# Nanobody mutations at a charged face of a DUF5666 domain

The site on this DUF5666 domain-containing protein, from a marine sediment metagenome, mixes arginines and carboxylates with hydrophobic side chains. A binder must cover the nonpolar surface while compensating any charged groups that it shields from water. The structures and effects described here came from a prediction model, and binding was never measured.

Target sequence: MGAIRKSVTKSITAENVFTDLIQVDKGDTGSISVSGTFVATVTLQRRLDGANWRDIESYTAQTEKDFEVGEGSEIRLGVKTGDYTSGTVEARLGI

Starting nanobody: QVQLVESGGGLVQSGDSLRLSCTASGRTSSIFGIGWYRQAPGKRRELVADILRDGSTEYADSVKGRFTISRDNTKDTVYLQMNSLKPEDTAVYYCNAVITGNLLDYWGKGTQVTVSS

The predicted pose of the binder on its target:
């Protein structure tokens, strides 16, 4: 396991719930973890302008992946309004 | 790699309409979404609109009801129809493509839109 300098997590049992945002810089690498027993769509969102979240990728099952950052921004991981059905999503973003 | 080329900017009067185009080339099959950002002098770049591969769209509150993003039948060209333009819409408009599976972006060089009163 590599050194993770910053992470945010959330246990999600409702719609419209996200991790706290995490600020990322160009050249950062990080990881996403979606785990738990759930029926939900979990969405990675990014904000470049301090105001408008944009959907980047979505997951409907347990997911472990790394990512690479091309632009300084803020990101969060969570369940949008309308995307939660049941269970508990354990969401984590680390850089 | 992906290249994005914007066109359609120009000088118009308040209340006019303008249509911007963004044509993508290269490895376009990896694009998750195409969007428009704008940046006025001394301001942050702000999202205007985006359209995802599945056809879903989002708009900034400041342009809702006036701007429409759409994709042509080839899906390699995205349009921004800008109606009822205001001086505060003056900015360089940039096309942006986000790649699936990563937070890597491609940007166009921008096209100037100037709205005079």
């Amino acid at each position: 396991m590599g050194a993770i300098r910053k992470s945010v997590t959330k246990s999600i049992t409702a719609e419209n719930v996200f991790t706290d945002l995490i600020q990322v810089d160009k050249g950062d690498t990080g990881s996403i973890s979606v785990s738990g027993t759930f029926v939900a769509t979990v969405t990675l969102q990014r904000r470049l302008d301090g105001a408008n979240w944009r959907d980047i990728e979505s997951y409907t099952a347990q997911t472990e992946k790394d990512f690479e950052v091309g632009e300084g921004s803020e990101i969060r991981l969570g369940v949008k309004t309308g995307d939660y059905t049941s269970g508990t999503v354990e969401a984590r973003l680390g850089i | 790699q992906v290249q994005l080329v914007e066109s359609g900017g120009g000088l118009v009067q308040s209340g006019d309409s303008l249509r911007l185009s963004c044509t993508a080339s290269g490895r376009t099959s990896s694009i998750f979404g195409i969007g428009w950002y704008r940046q006025a002098p001394g301001k942050r770049r702000e999202l205007v609109a985006d359209i995802l591969r599945d056809g879903s769209t989002e708009y900034a509150d400041s342009v809702k009801g006036r701007f429409t993003i759409s994709r042509d039948n080839t899906k390699d060209t995205v349009y921004l129809q800008m109606n009822s333009l205001k001086p505060e819409d003056t900015a360089v408009y940039y096309c942006n493509a986000v790649i699936t599976g990563n937070l890597l972006d491609y940007w166009g060089k921008g096209t100037q839109v100037t709205v005079s009163s």

Residues are numbered sequentially along each chain, without an antibody numbering scheme. Every mutation was made in the nanobody, on the best design so far, called the reference.

## CDR1 and the CDR3 strand contact

I34T, in CDR1, left predicted affinity essentially unchanged. Isoleucine and threonine both only grazed target R54, so the change in polarity had little interface to act on. The starting design remained the reference.

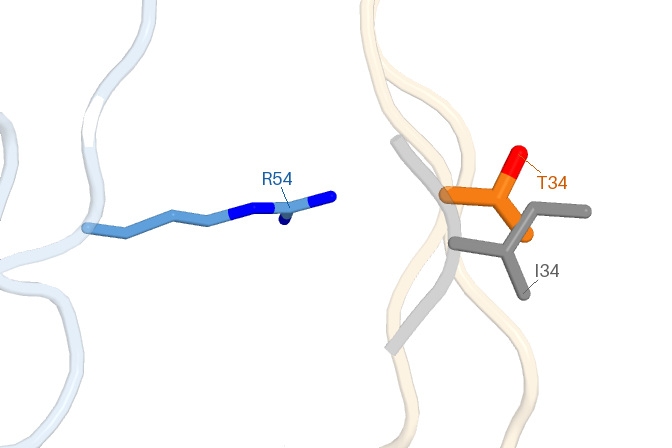
I34T near target R54, with the old side chain in gray, the new one in orange and target residues in blue. Dashes in these pictures mark polar contacts in a single prediction; the text counts only contacts that most of the models share.

The CDR3 variant L104I was predicted to bind more tightly and became the reference. Both isomers packed against target E68, and framework E46 lost its contact with target D49, so the contacts did not explain the gain. Isoleucine's preference for extended backbones may have helped, since neighboring L103 paired with the target backbone at E68 and G70.

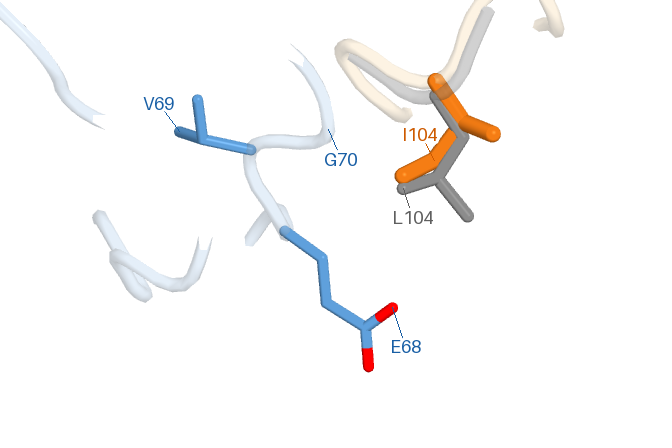
L104I beside target E68, V69 and G70.

With F32S in CDR1, predicted affinity rose, and the mutation was kept. Phenylalanine had lain against target I56 and E57, whereas serine scarcely reached I56. The ring was evidently dispensable, and may have been an awkward fit beside the charged E57.

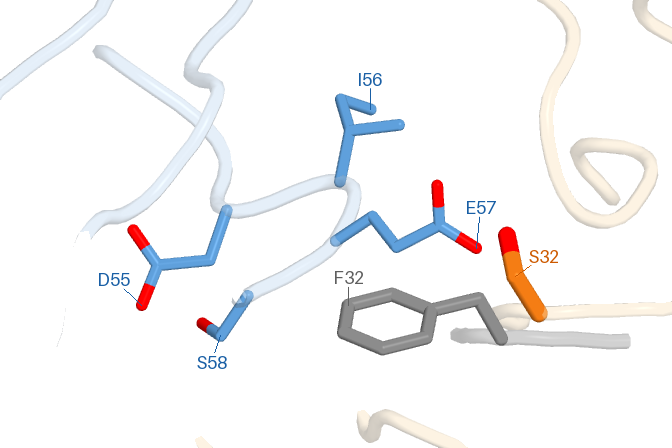
F32S alongside target D55, I56, E57 and S58.

## The hydrophobic patch and the target arginines

Combining D50E in CDR2 with L103R in CDR3 sharply lowered predicted affinity, and the complex could not be modelled with confidence. In the reference, D50 formed a salt bridge with target R54, while L103 lay among target I56, F67, V69 and I75. Placing a charge in that hydrophobic patch was probably costly, although the two mutations were not separated.

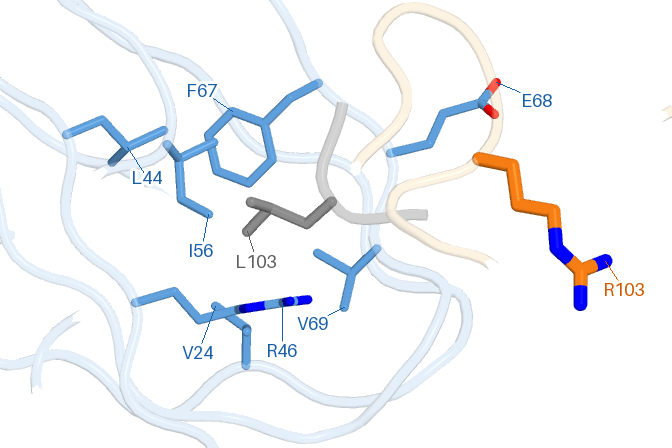
L103R, laid onto the reference pose, among target L44, I56, F67 and V69.

D105E, in CDR3, was predicted to bind much more weakly. The aspartate had formed a salt bridge with target R46 while lying close to the like charge of target E71. An extra methylene could upset that arrangement, but the variant gave no reliable pose in which to check this.

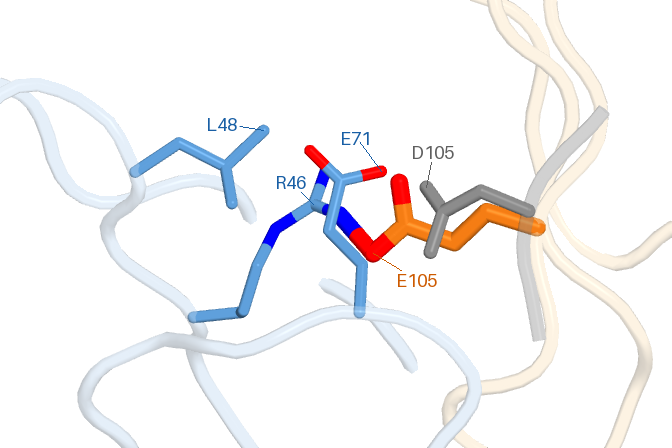
D105E near target R46, L48 and E71.

Predicted affinity fell when L52P in CDR2 was paired with the reversion I104L. Proline had no stable target contact to replace the packing of L52 on target D55, while residue 104 still rested on target E68. Framework R44 gained contact with target D49, and D105 no longer lay close to target E71. Leucine had already been less favorable at 104, so the loss could not be assigned to proline alone.

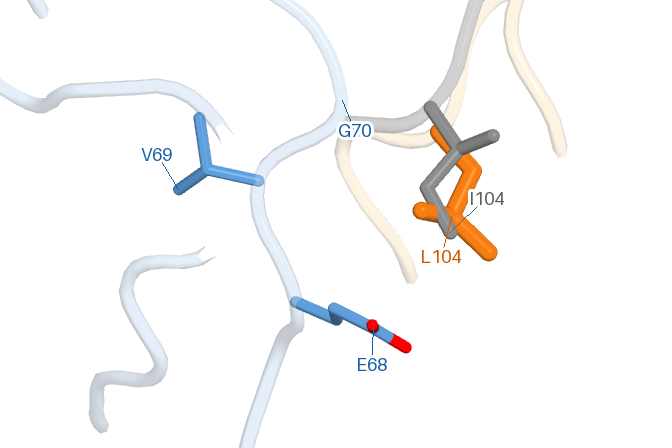
I104L next to target E68, V69 and G70.

The CDR3 variant N96Q was also predicted to bind more weakly. Both amides hydrogen-bonded to target R54, leaving no clear explanation in the contacts. The longer side chain may have been harder to accommodate there.

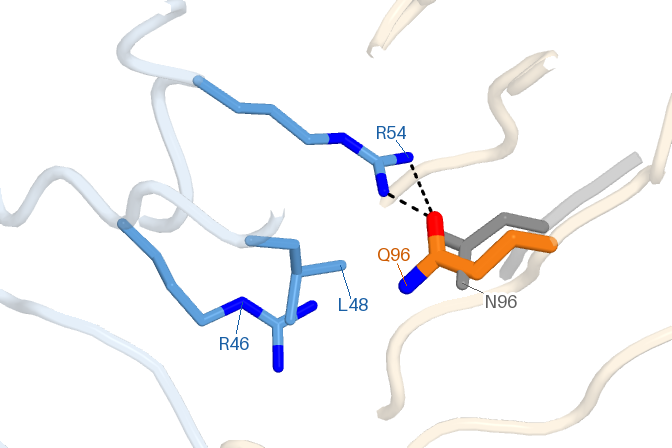
N96Q with target R46, L48 and R54.

G33Y, in CDR1, lowered predicted affinity. Glycine had made little contact with target R54, whereas tyrosine packed on both R54 and I56, and framework Y37 and L47 also engaged R54. However, binder V98 lost its hold on target I56, suggesting that the ring displaced useful packing. None of these variants replaced the reference.

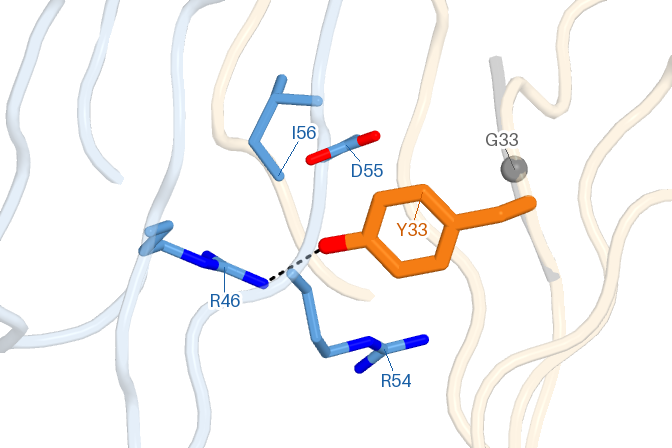
G33Y facing target R46, R54, D55 and I56.

## CDR2 and the area around target R54

The CDR2 double variant L52Q/E58F was predicted to bind more tightly and was carried forward. Glutamine replaced leucine's packing on target D55 with a hydrogen bond to its backbone. Phenylalanine removed a negative charge near D55 and packed on target N52. Framework R44 and L47 gained contacts with target D49 and R54, respectively, while G101 lost its backbone hydrogen bond to target E57. Both mutations plausibly suited this acidic edge, but neither was tested alone.

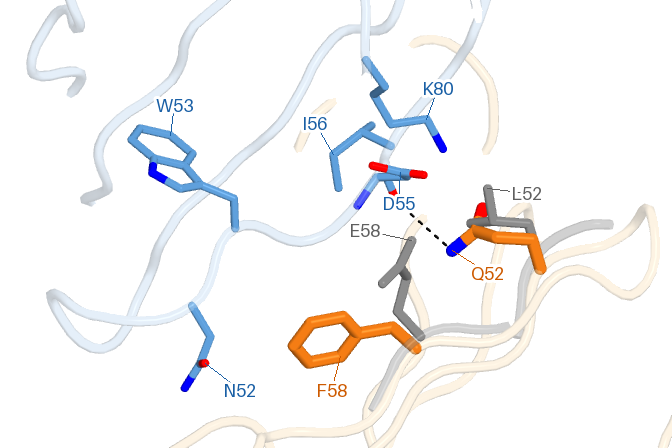
L52Q and E58F around target N52, W53 and D55.

D105E, repeated on this new reference, reduced predicted affinity, though less severely than before. This time glutamate kept the salt bridge to target R46 and packed against it. Nearby, binder N102 lost its packing on target E68, although hydrogen bonds appeared elsewhere. The two results suggested that side-chain length mattered at 105 as well as charge.

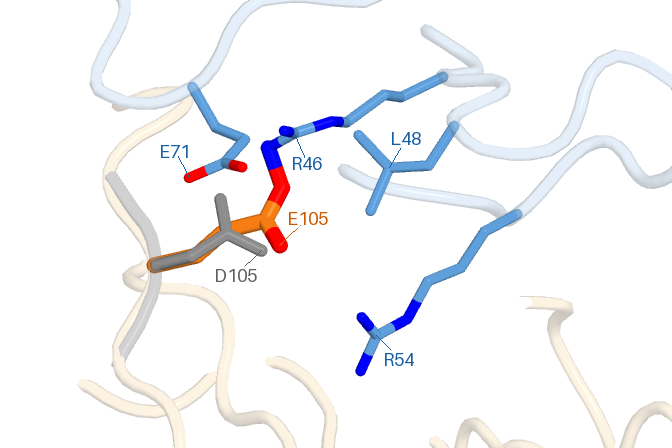
D105E amid target R46, L48, R54 and E71.

G33N made no appreciable difference to predicted affinity and was not retained. Glycine's backbone hydrogen bond to target R54 gave way to a bond from asparagine to the backbone of target D55. Binder Q52 lost its own bond to D55, so the change may have amounted to an exchange of partners.

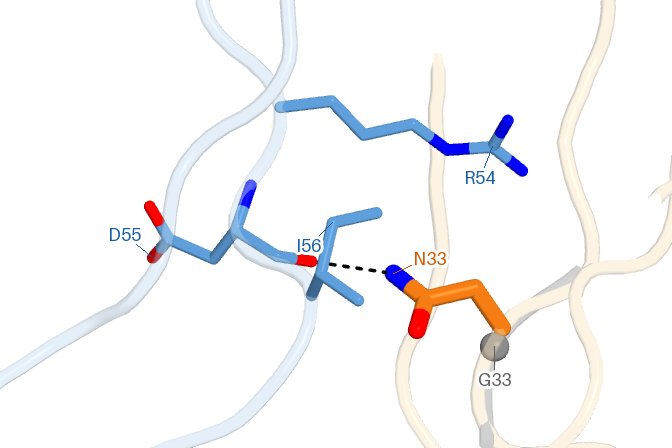
G33N close to target R54, D55 and I56.

Together, D50E and N96I caused a large fall in predicted affinity. Glutamate still formed the salt bridge with target R54, but isoleucine could not replace the hydrogen bond from N96 and only brushed target R46 and L48. Binder G33 and Q52 also lost hydrogen bonds, while framework R45 picked up contacts with target L48 and E71. Disruption of the polar network around R54 was a likely cause, with each mutation's share unresolved.

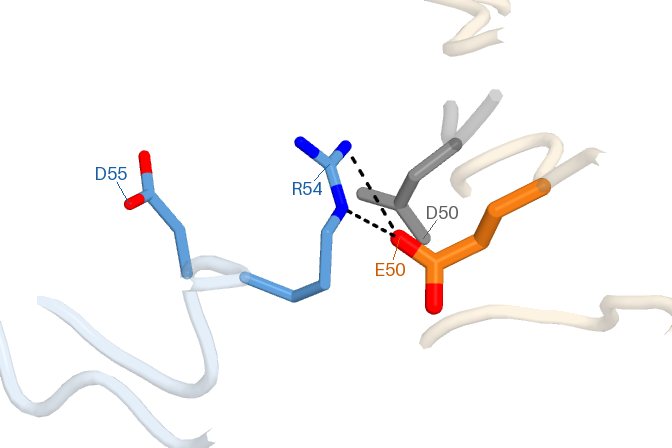
D50E opposite target R54 and D55.

The single variant D50K was predicted to bind far more weakly and yielded no dependable pose. It put a positive side chain where aspartate had paired with target R54, making repulsion a reasonable explanation.

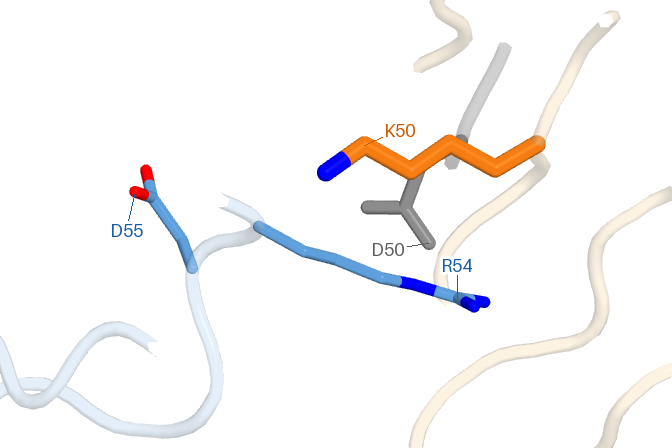
D50K in the vicinity of target R54 and D55.

D50Q also lowered predicted affinity, by less than lysine had. Glutamine still packed on target R54 and hydrogen-bonded to the backbone of target D55, but the salt bridge was gone, as was the packing of N102 on target E68. On this reference, a neutral amide appeared to be an incomplete substitute for the carboxylate.

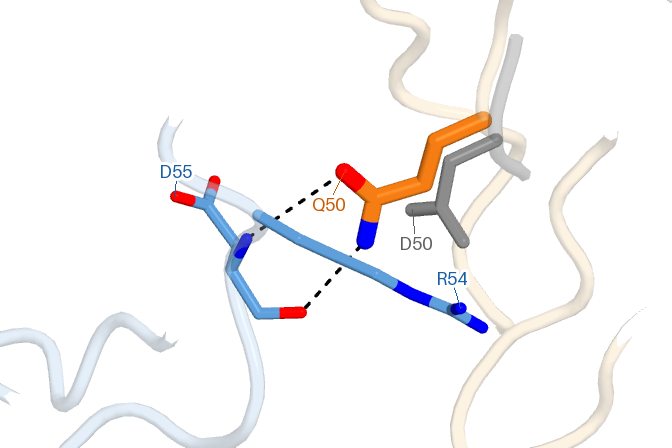
D50Q adjacent to target R54 and D55.

With N96D, predicted affinity stayed about level, and the reference was kept. Aspartate formed salt bridges with target R46 and R54 and a backbone hydrogen bond to R54, while G33 lost its bond to that arginine. This loss and the cost of desolvating a carboxylate may have offset the new charge pairs.

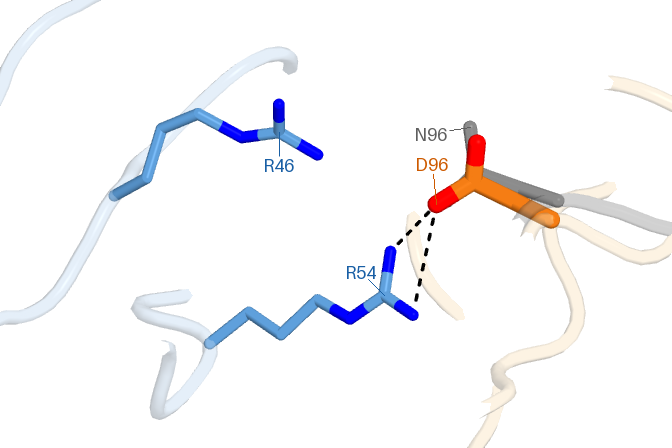
N96D with the target arginines R46 and R54.

## CDR3 contacts at target I56 and E68

The variant carrying G33N and the CDR3 mutation V98F was predicted to bind more tightly and became the reference. Valine had packed only on target I56, whereas phenylalanine also reached target R46 and R54, whose guanidinium groups can interact favorably with an aromatic ring. N33 hydrogen-bonded to R54 and to the backbone of I56, and framework Y37 engaged both arginines. The salt bridge from D50 was lost. Because G33N alone had been neutral on the same reference, V98F appeared to drive the gain, possibly in cooperation with N33.

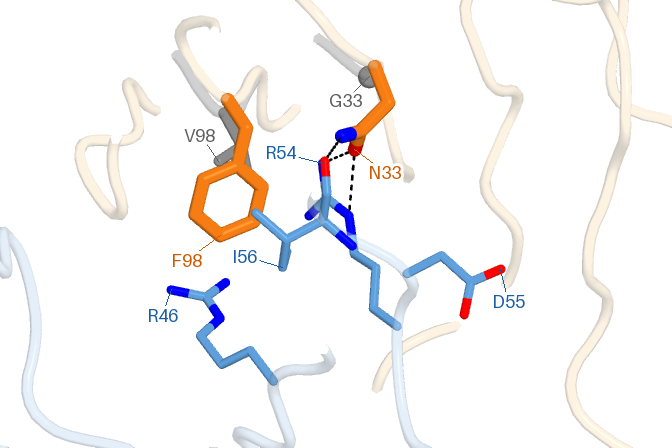
V98F and G33N against target R46, R54, D55 and I56.

Predicted affinity fell with N102R in CDR3, and the mutation was dropped. Asparagine had hydrogen-bonded to the backbone of target E68, while arginine formed a salt bridge with its side chain. A flexible charge pair was probably a poor trade for a bond that helped align CDR3 with the target strand.

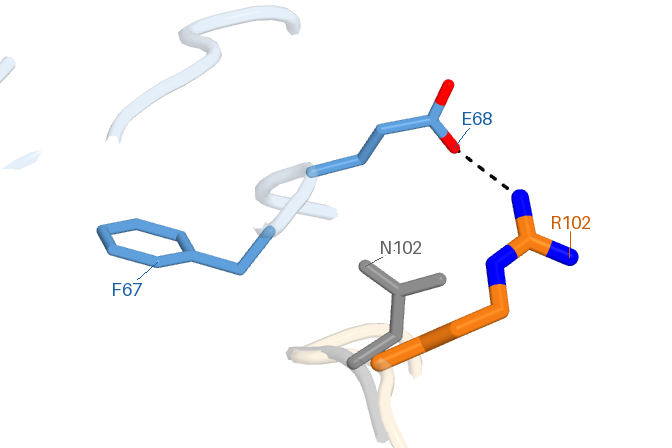
N102R beside target F67 and E68.

## What the predictions favor

The best design combined F32S, G33N, L52Q, E58F, V98F and L104I. It was predicted to bind much more tightly than the starting nanobody, and its interface was modelled with confidence.

Final nanobody: QVQLVESGGGLVQSGDSLRLSCTASGRTSSISNIGWYRQAPGKRRELVADIQRDGSTFYADSVKGRFTISRDNTKDTVYLQMNSLKPEDTAVYYCNAFITGNLIDYWGKGTQVTVSS

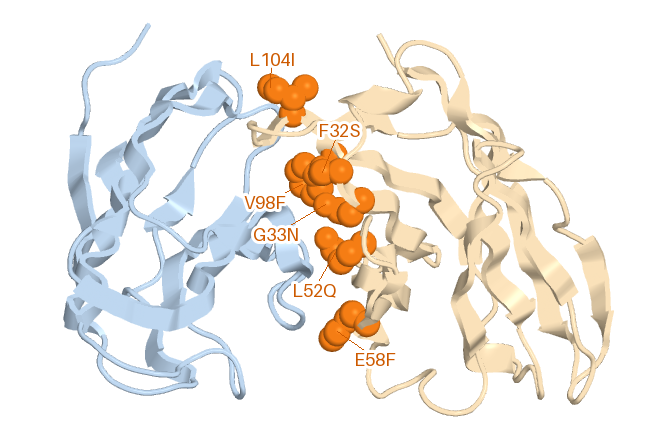
The final complex, with the target in pale blue, the nanobody in pale orange and side chains that differ from the start as orange spheres.

The predictions favor a CDR3 that pairs with the target backbone at E68 and G70. There, leucine at 103 covers the patch formed by target L44, I56, F67, V69 and I75, flanked by asparagine at 102 and isoleucine at 104. Around target R46 and R54, they favor short polar side chains: aspartate at 50 and 105, and asparagine or aspartate at 96. An aromatic ring suits this area at 98, in combination with asparagine at 33, while framework Y37 and W107 cover target L48. Near target D55 and N52, the preferred pairing is glutamine at 52 with phenylalanine at 58, and serine is preferred to phenylalanine at 32.

The models argue against positive charge at 50 or 102, tyrosine at 33, and lengthening the side chains at 96 or 105. Arginine at 103 and glutamate at 50 are also suspect, though each was tested only alongside another mutation. At this site, an added salt bridge did not by itself raise predicted affinity, and side-chain fit appeared to matter as much as complementary charge.